The target is a putative glucuronosyltransferase from Klebsiella pneumoniae.

Target sequence: MSTPLVSVILPAFNAEMFLRESISSILNQSLKNIELVIINDGSTDSTEDIIKSFSDNRIVYLKNTINLGIIKTLNKGIDNAKGKYIARMDADDISMAK

Starting nanobody, numbered sequentially along the chain: EVQLVESGGGLVQPGGSLRLSCAASGVTFSHYVMGWFRQAPGKGREFVATHLEIFGLGRTNYADSVKGRFTISRDNAGNSVYLQMNSLRAEDTAVYYCLFEDLEGGTGPTGIEYWGQGTQVTVSS

The predicted pose of the binder on its target:
């Protein structure tokens, strides 16, 4: 995709408990013209394996080699975002599409 | 049909306040942008303030030139947006346009944009 309408920024640190549901929920929303920028902030659990299990071409995967914290991780996502609009989502915010 | 009705413009002295309203009708979308742009004489259309609604979460953004002076808000139903303009300056003089952008309707890098006809704000002593 050359230019998505919305960049969804999803930081992830040790998010194995919720991340699969969160990614699925975002990708299944009625808003299709997105890129999903997932930043793995140095996770030590199965977070990376979960991210890599998705084959959706809208996913942009970024990884920190160590945990840098939420602010630096969000800024990395924003700096790499290509969408006209940027929406921040946390892994545990995706329980309802309201 | 989507229709945007703007109101609240006028003539005001420097330091004064105005409140702009934009009512959208025909809106049924859950992912959208509503907001305000302005165009001063001889200049291009300039971003002022937006409310972005994605996945049930709202975000506001402001141009640096209006931060701390202007406040965007919307009613709880999400069909109207307001721009409270305080501490107005001569450089705020412009035609102010309401934007509604349907993010689900677009097939490219831009959603479907609807624009109001504009309301004049003049800041003059």
């Amino acid at each position: 995709m050359s230019t998505p309408l919305v960049s969804v920024i999803l930081p992830a640190f040790n998010a194995e408990m919720f991340l699969r549901e969160s990614i699925s929920s975002i990708l299944n929303q009625s808003l299709k013209n997105i890129e999903l920028v997932i930043i793995n902030d140095g996770s030590t659990d199965s977070t990376e394996d979960i991210i890599k299990s998705f084959s959706d071409n809208r996913i942009v995967y970024l990884k920190n080699t160590i945990n840098l914290g939420i602010i630096k991780t969000l800024n990395k996502g924003i700096d790499n975002a290509k969408g006209k609009y940027i929406a921040r989502m946390d892994a545990d915010d995706i329980s309802m599409a309201k | 049909e989507v229709q945007l009705v703007e109101s609240g413009g006028g003539l005001v002295q420097p330091g004064g306040s105005l409140r702009l309203s934009c009512a959208a009708s025909g809106v049924t979308f859950s992912h959208y942008v509503m907001g305000w742009f302005r165009q001063a004489p001889g200049k291009g259309r300039e971003f002022v303030a937006t409310h972005l609604e994605i996945f049930g979460l709202g975000r506001t953004n402001y141009a640096d030139s209006v931060k701390g002076r202007f406040t965007i808000s919307r009613d709880n139903a999400g069909n109207s947006v307001y721009l409270q303009m305080n501490s107005l300056r001569a450089e705020d003089t412009a035609v102010y346009y309401c934007l509604f952008e349907d993010l689900e309707g677009g097939t490219g890098p831009t959603g479907i944009e609807y624009w109001g006809q504009g309301t004049q704000v003049t800041v003059s002593s």

All structures here are computer models, and the binding outcomes are predictions drawn from them rather than measurements.

## Mutant 1

After I54V/L103I/T110W, does the nanobody bind more or less avidly?

Prediction: Far less avidly, it seems, so the starting design remains the reference. Binder I54 rests against target L31 and A87, and binder L103 against target L5 and Y85, while T110 of the binder only grazes the surface. Reshaping these side chains may spoil the hydrophobic fit, but the mutant cannot be placed reliably and no single replacement can be blamed.

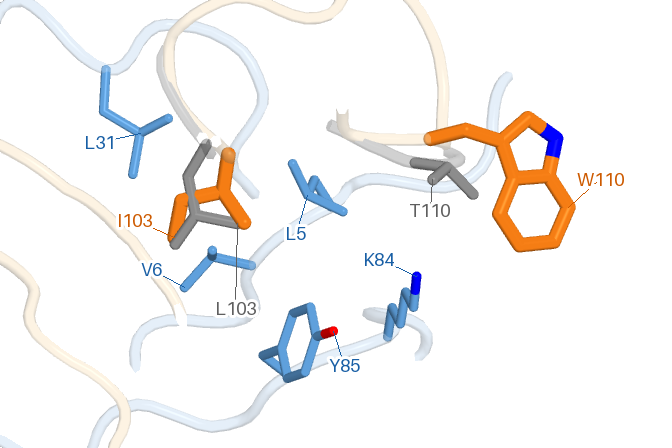
L103I and T110W near target L5, K84 and Y85, with old side chains gray, new ones orange and target residues blue. Dashes in these pictures mark polar contacts in a single prediction; only those that persist from model to model count as bonds in the text.

## Mutant 2

Is H31Y/F55M/P109N tolerated without loss of affinity?

Prediction: Yes, and modelled affinity even improves, making this the reference. In CDR1, Y31 keeps the contact with target L31 and adds packing and a hydrogen bond to Q29. In CDR2, flexible M55 trades target V8 for S25 while retaining I26, Q29 and M89. In CDR3, N109 gives up proline's contact with target T3 and hydrogen-bonds to S2 and N33.

Together these gains apparently outweigh the packing lost between binder L52 and target Y85, and between binder I54 and target A87.

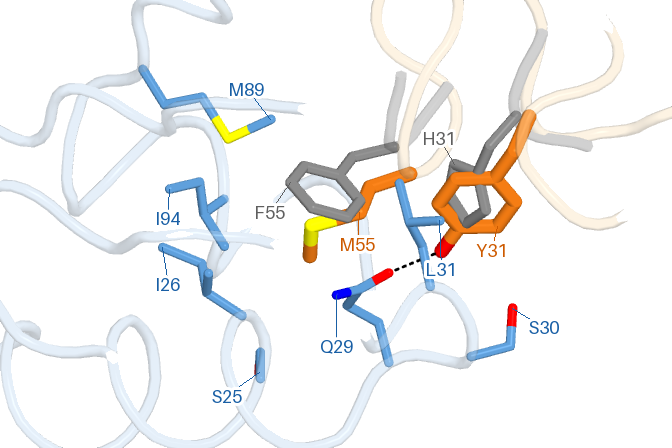
F55M and H31Y beside target S25, I26, Q29, L31 and M89.

## Mutant 3

Does Y31F/N109P/E113I improve or worsen binding?

Prediction: It worsens it greatly, and the reference stays. Phenylalanine lacks tyrosine's hydroxyl, proline cannot donate hydrogen bonds, and isoleucine cannot form a salt bridge. Losing polar links to target Q29, S2, N33 and K84 may be why no convincing complex emerges.

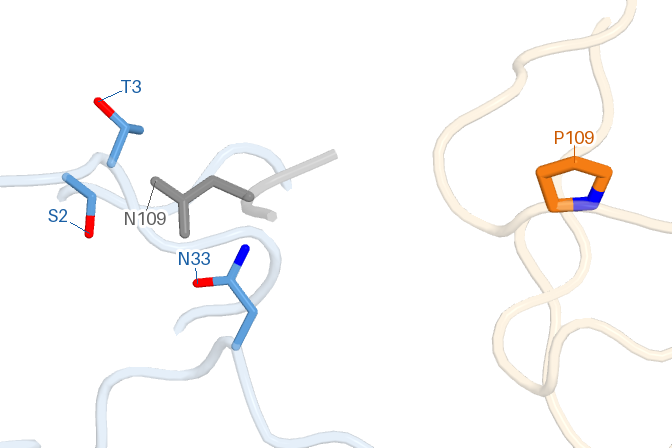
N109P, overlaid on the earlier design's pose, near target S2, T3 and N33.

## Mutant 4

With M55F/G56F/N109D, is binding tighter or weaker?

Prediction: Weaker, it seems, so none is kept. Binder G56 has no stable target contact, and adjacent phenylalanines could crowd the patch that binder M55 occupies. Aspartate also adds a charge at 109. The mutant's placement is too uncertain to separate these possibilities.

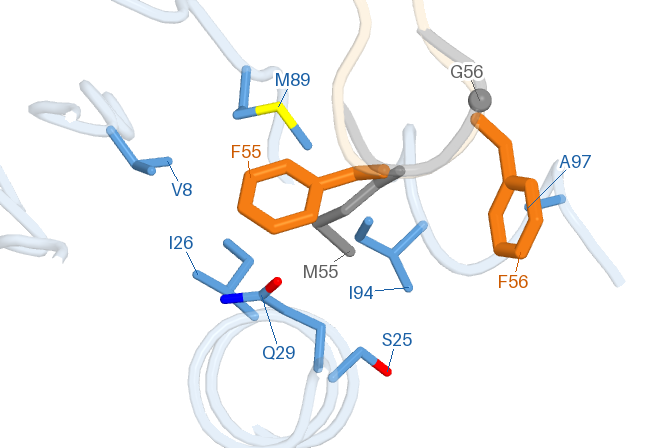
M55F and G56F with target I26, Q29, M89 and I94.

## Mutant 5

Can the binder take R59A/E101V/L103F without losing affinity?

Prediction: No, expected affinity falls sharply, and the reference holds. The replacements remove the side chains that hydrogen-bond to the backbone of target R88 (binder R59) and engage target K84 and Y85 (binder E101). They also enlarge position 103. Any of these could explain the lack of a dependable bound model.

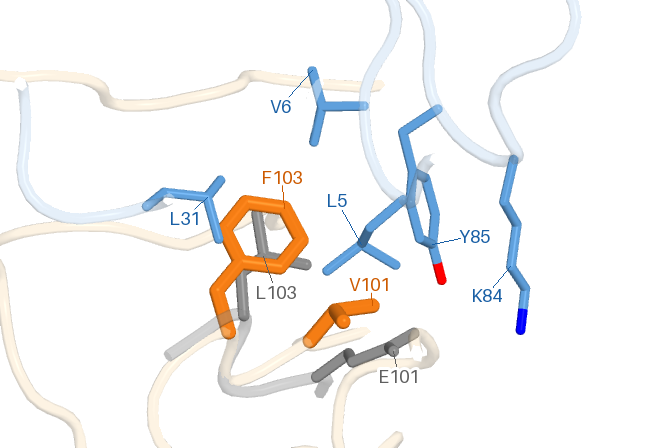
L103F and E101V facing target L5, L31, K84 and Y85.

## Mutant 6

Does L103W alone help or harm binding?

Prediction: It harms it badly, so leucine stays. Binder L103 sits among target L5, L31 and Y85. Tryptophan yields no settled pose, suggesting that this hydrophobic site has too little room for it.

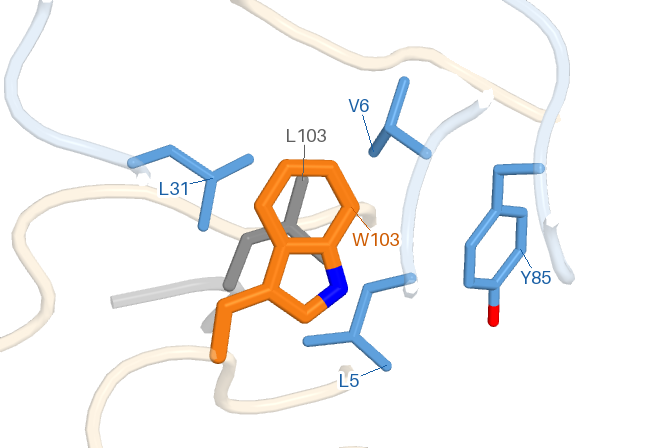
L103W among target L5, V6, L31 and Y85.

## Mutant 7

After L52E, does the nanobody hold its target more or less firmly?

Prediction: Less firmly, apparently, and the reference is unchanged. In the reference, L52 of CDR2 lies against target A87. Glutamate would probably pay to shed water beside a methyl group that cannot offset its charge, though its position is unresolved.

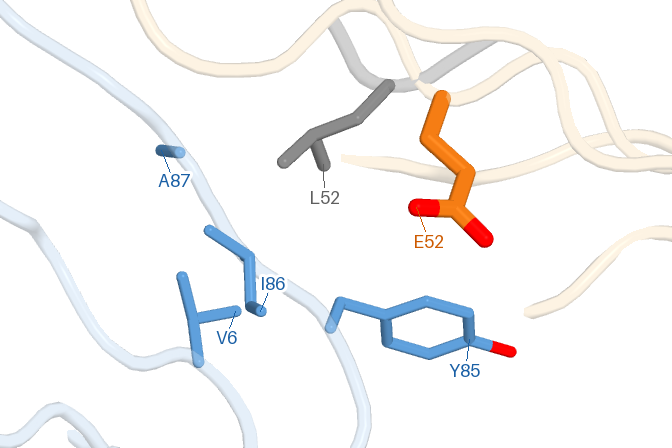
L52E near target V6, Y85, I86 and A87.

## Mutant 8

Is L52I tolerated with affinity intact?

Prediction: Yes, and computed affinity rises, so this becomes the reference. Isoleucine keeps target A87 and also reaches V6, while binder I54 regains its contact with target A87. Branching closer to the backbone seems to fit these nonpolar strand residues better at the same side-chain size.

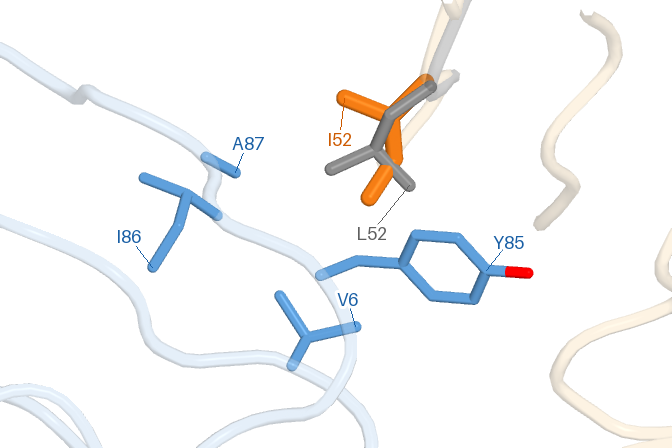
L52I near target V6, Y85, I86 and A87.

## Mutant 9

Does N109M improve or worsen binding?

Prediction: Neither; it looks neutral, and asparagine is retained. Packing shifts from target L31 to N33, but the binder's backbone hydrogen bond to N33 survives. That bond does not use the side chain, which may explain the tolerance.

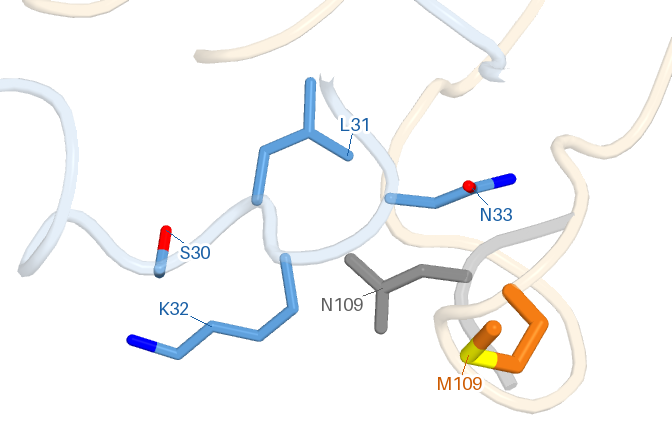
N109M alongside target L31, K32 and N33.

## Mutant 10

After V33L/T110R/E113Y, is binding more or less avid?

Prediction: Much less avid, it seems, and all three are dropped. Binder V33 touches target Y85, where leucine may be too large. The other replacements remove the salt bridge to target K84 and add positive charge nearby. Without a trustworthy complex, the cause remains open.

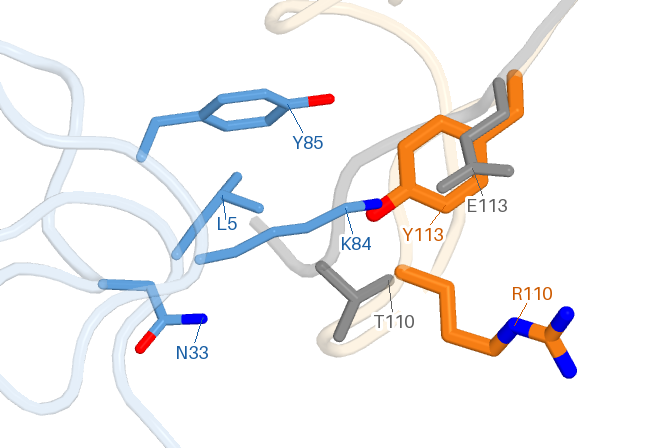
T110R and E113Y, superimposed on the earlier design's pose, near target L5, N33 and K84.

## Mutant 11

Does affinity survive Y31L?

Prediction: No, a large loss is expected, so tyrosine stays. The new leucine still meets target L31, and binder N109 gains packing against target S2, but the hydrogen bond to target Q29 disappears. Hydrophobic contact alone seems insufficient here.

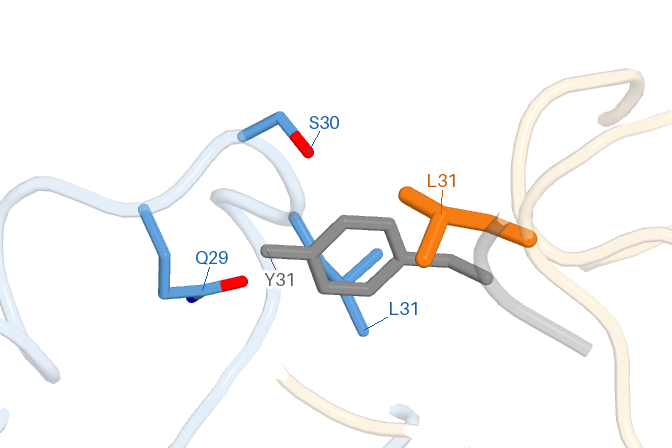
Y31L beside target Q29, S30 and L31.

## Mutant 12

Is binding better or worse with Y31W?

Prediction: Far worse, and the reference stands. Tryptophan is aromatic and can donate a hydrogen bond, yet gives no reliable binding mode. Its bulk and geometry presumably cannot reproduce tyrosine's fit to target Q29 and L31.

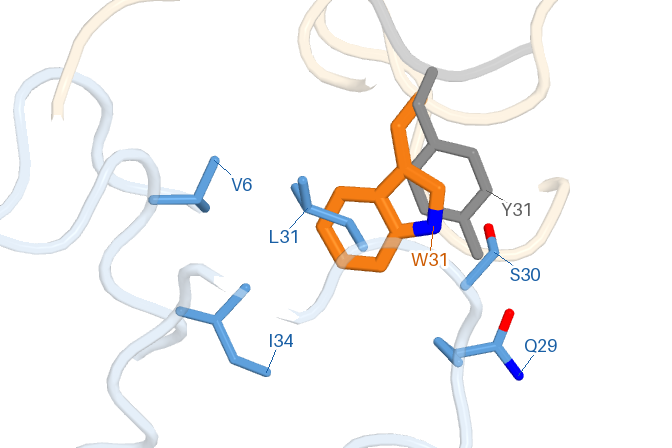
Y31W with target V6, Q29, L31 and I34.

## Mutant 13

After G108A, does the nanobody bind more or less avidly?

Prediction: Apparently neither; modelled binding looks unchanged, and glycine stays. Either residue at this CDR3 position only brushes target N33, so the added methyl probably has little to gain or disturb.

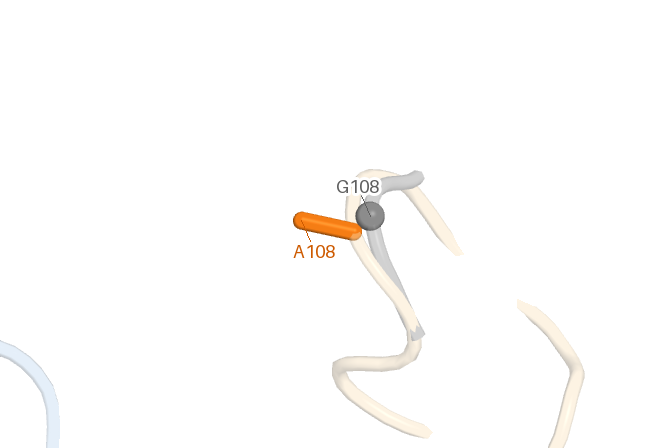
G108A, with no target residue close enough to draw.

## Mutant 14

Is M55F tolerated on its own?

Prediction: No, computed affinity drops steeply, and methionine is kept. Binder M55 nestles against target S25, I26, Q29 and M89. Although phenylalanine fits in the starting design, here it leaves the complex ill defined. In the present setting, a flexible chain seems to suit this patch better than a rigid ring.

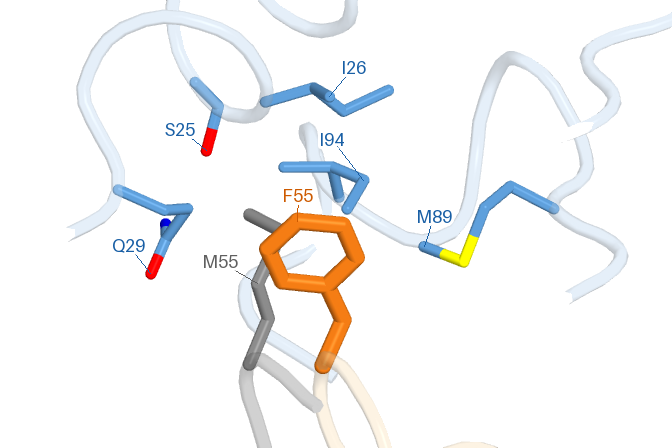
M55F against target S25, I26, Q29 and M89.

## Mutant 15

Does L103H strengthen or weaken binding?

Prediction: It weakens it severely, so the reference remains. Histidine brings a polar ring to target L5, L31 and Y85, and no firm pose results. Together with L103W, this suggests a need for leucine's aliphatic shape. The combined mutants containing isoleucine or phenylalanine agree, without isolating the effect.

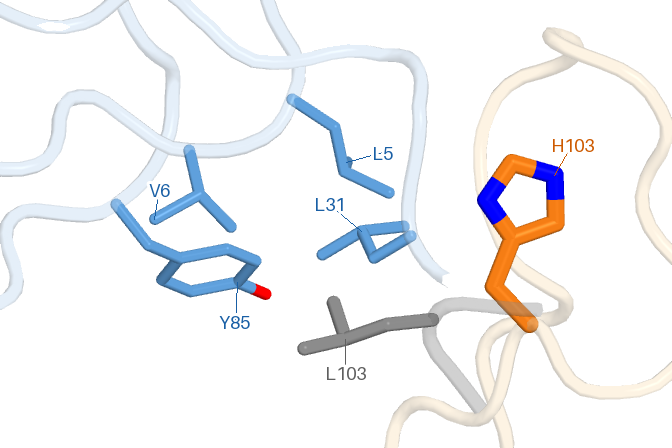
L103H, overlaid on the earlier design's pose, among target L5, V6, L31 and Y85.

## Mutant 16

With E104K, is the target held more or less tightly?

Prediction: Much less tightly, it seems, and glutamate stays. E104 in CDR3 hydrogen-bonds to target S30. Lysine reverses the charge and cannot accept that bond, a plausible cause, though the mutant's contacts are uncertain.

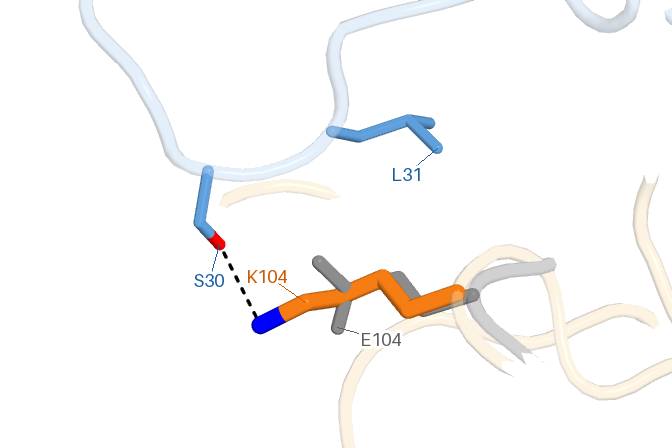
E104K next to target S30 and L31.

## Mutant 17

Is R59D tolerated without loss of affinity?

Prediction: Yes, and predicted affinity even improves, giving a new reference. R59 in CDR2 forms a salt bridge with target D93 and a hydrogen bond to the backbone of target R88. Aspartate gives up D93 but keeps that hydrogen bond, adding packing and a salt bridge with R88 itself.

Binder L57 now reaches target I94, the backbone of binder T60 bonds to target R88, and binder N109 bonds to the backbone of target K32. Complementing the target arginine's charge may help the wider interface settle.

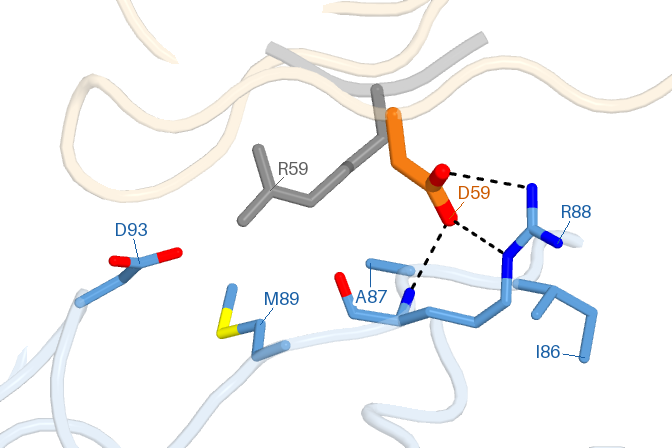
R59D near target A87, R88, M89 and D93.

## Mutant 18

Does V33L/D59R/T110G improve or worsen binding?

Prediction: It worsens it greatly, and none is carried forward. Restoring arginine forfeits the salt bridge to target R88, leucine may crowd target Y85, and glycine may loosen CDR3. With no credible bound structure, their shares are unknown.

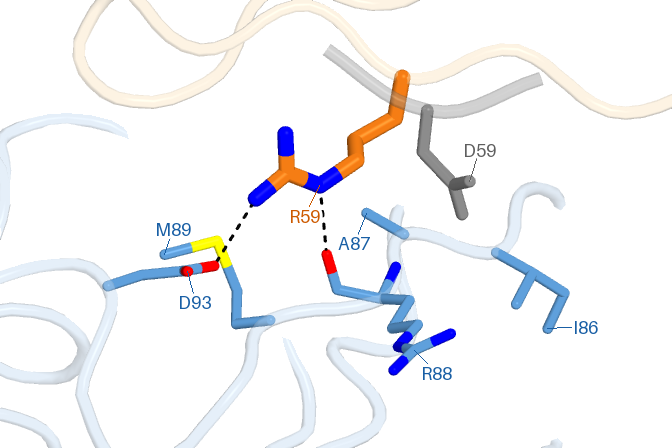
D59R near target A87, R88, M89 and D93.

## What the target wants

The best design is mutant 17, which carries H31Y/L52I/F55M/R59D/P109N and is predicted to bind far better than the start.

Final sequence: EVQLVESGGGLVQPGGSLRLSCAASGVTFSYYVMGWFRQAPGKGREFVATHIEIMGLGDTNYADSVKGRFTISRDNAGNSVYLQMNSLRAEDTAVYYCLFEDLEGGTGNTGIEYWGQGTQVTVSS

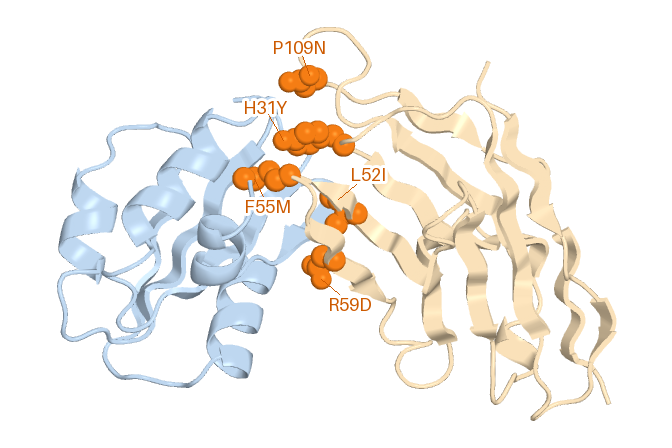
The whole final complex, with the target pale blue, the binder pale orange and side chains that differ from the start as orange spheres.

The predictions favor closely fitted, nonaromatic hydrophobic side chains: binder I52 against target V6 and A87, binder M55 against target S25, I26, Q29 and M89, and binder L103 among target L5, V6, L31 and Y85.

They also favor matched polar partners: binder Y31 for target Q29, binder D59 for target R88, and binder E104 for target S30. Binder V33 and I54 supply further packing, and binder E101 and E113 pair with target K84. These four seem worth keeping, though they are changed only in combinations. Binder positions 108 and 109 look more forgiving, accepting alanine and methionine respectively.

The models argue against rings at binder positions 55 and 103, negative charge at 52, positive charge at 59 or 104, and leucine or tryptophan at 31. On this surface, matching shape and charge is predicted to do more than adding bulk.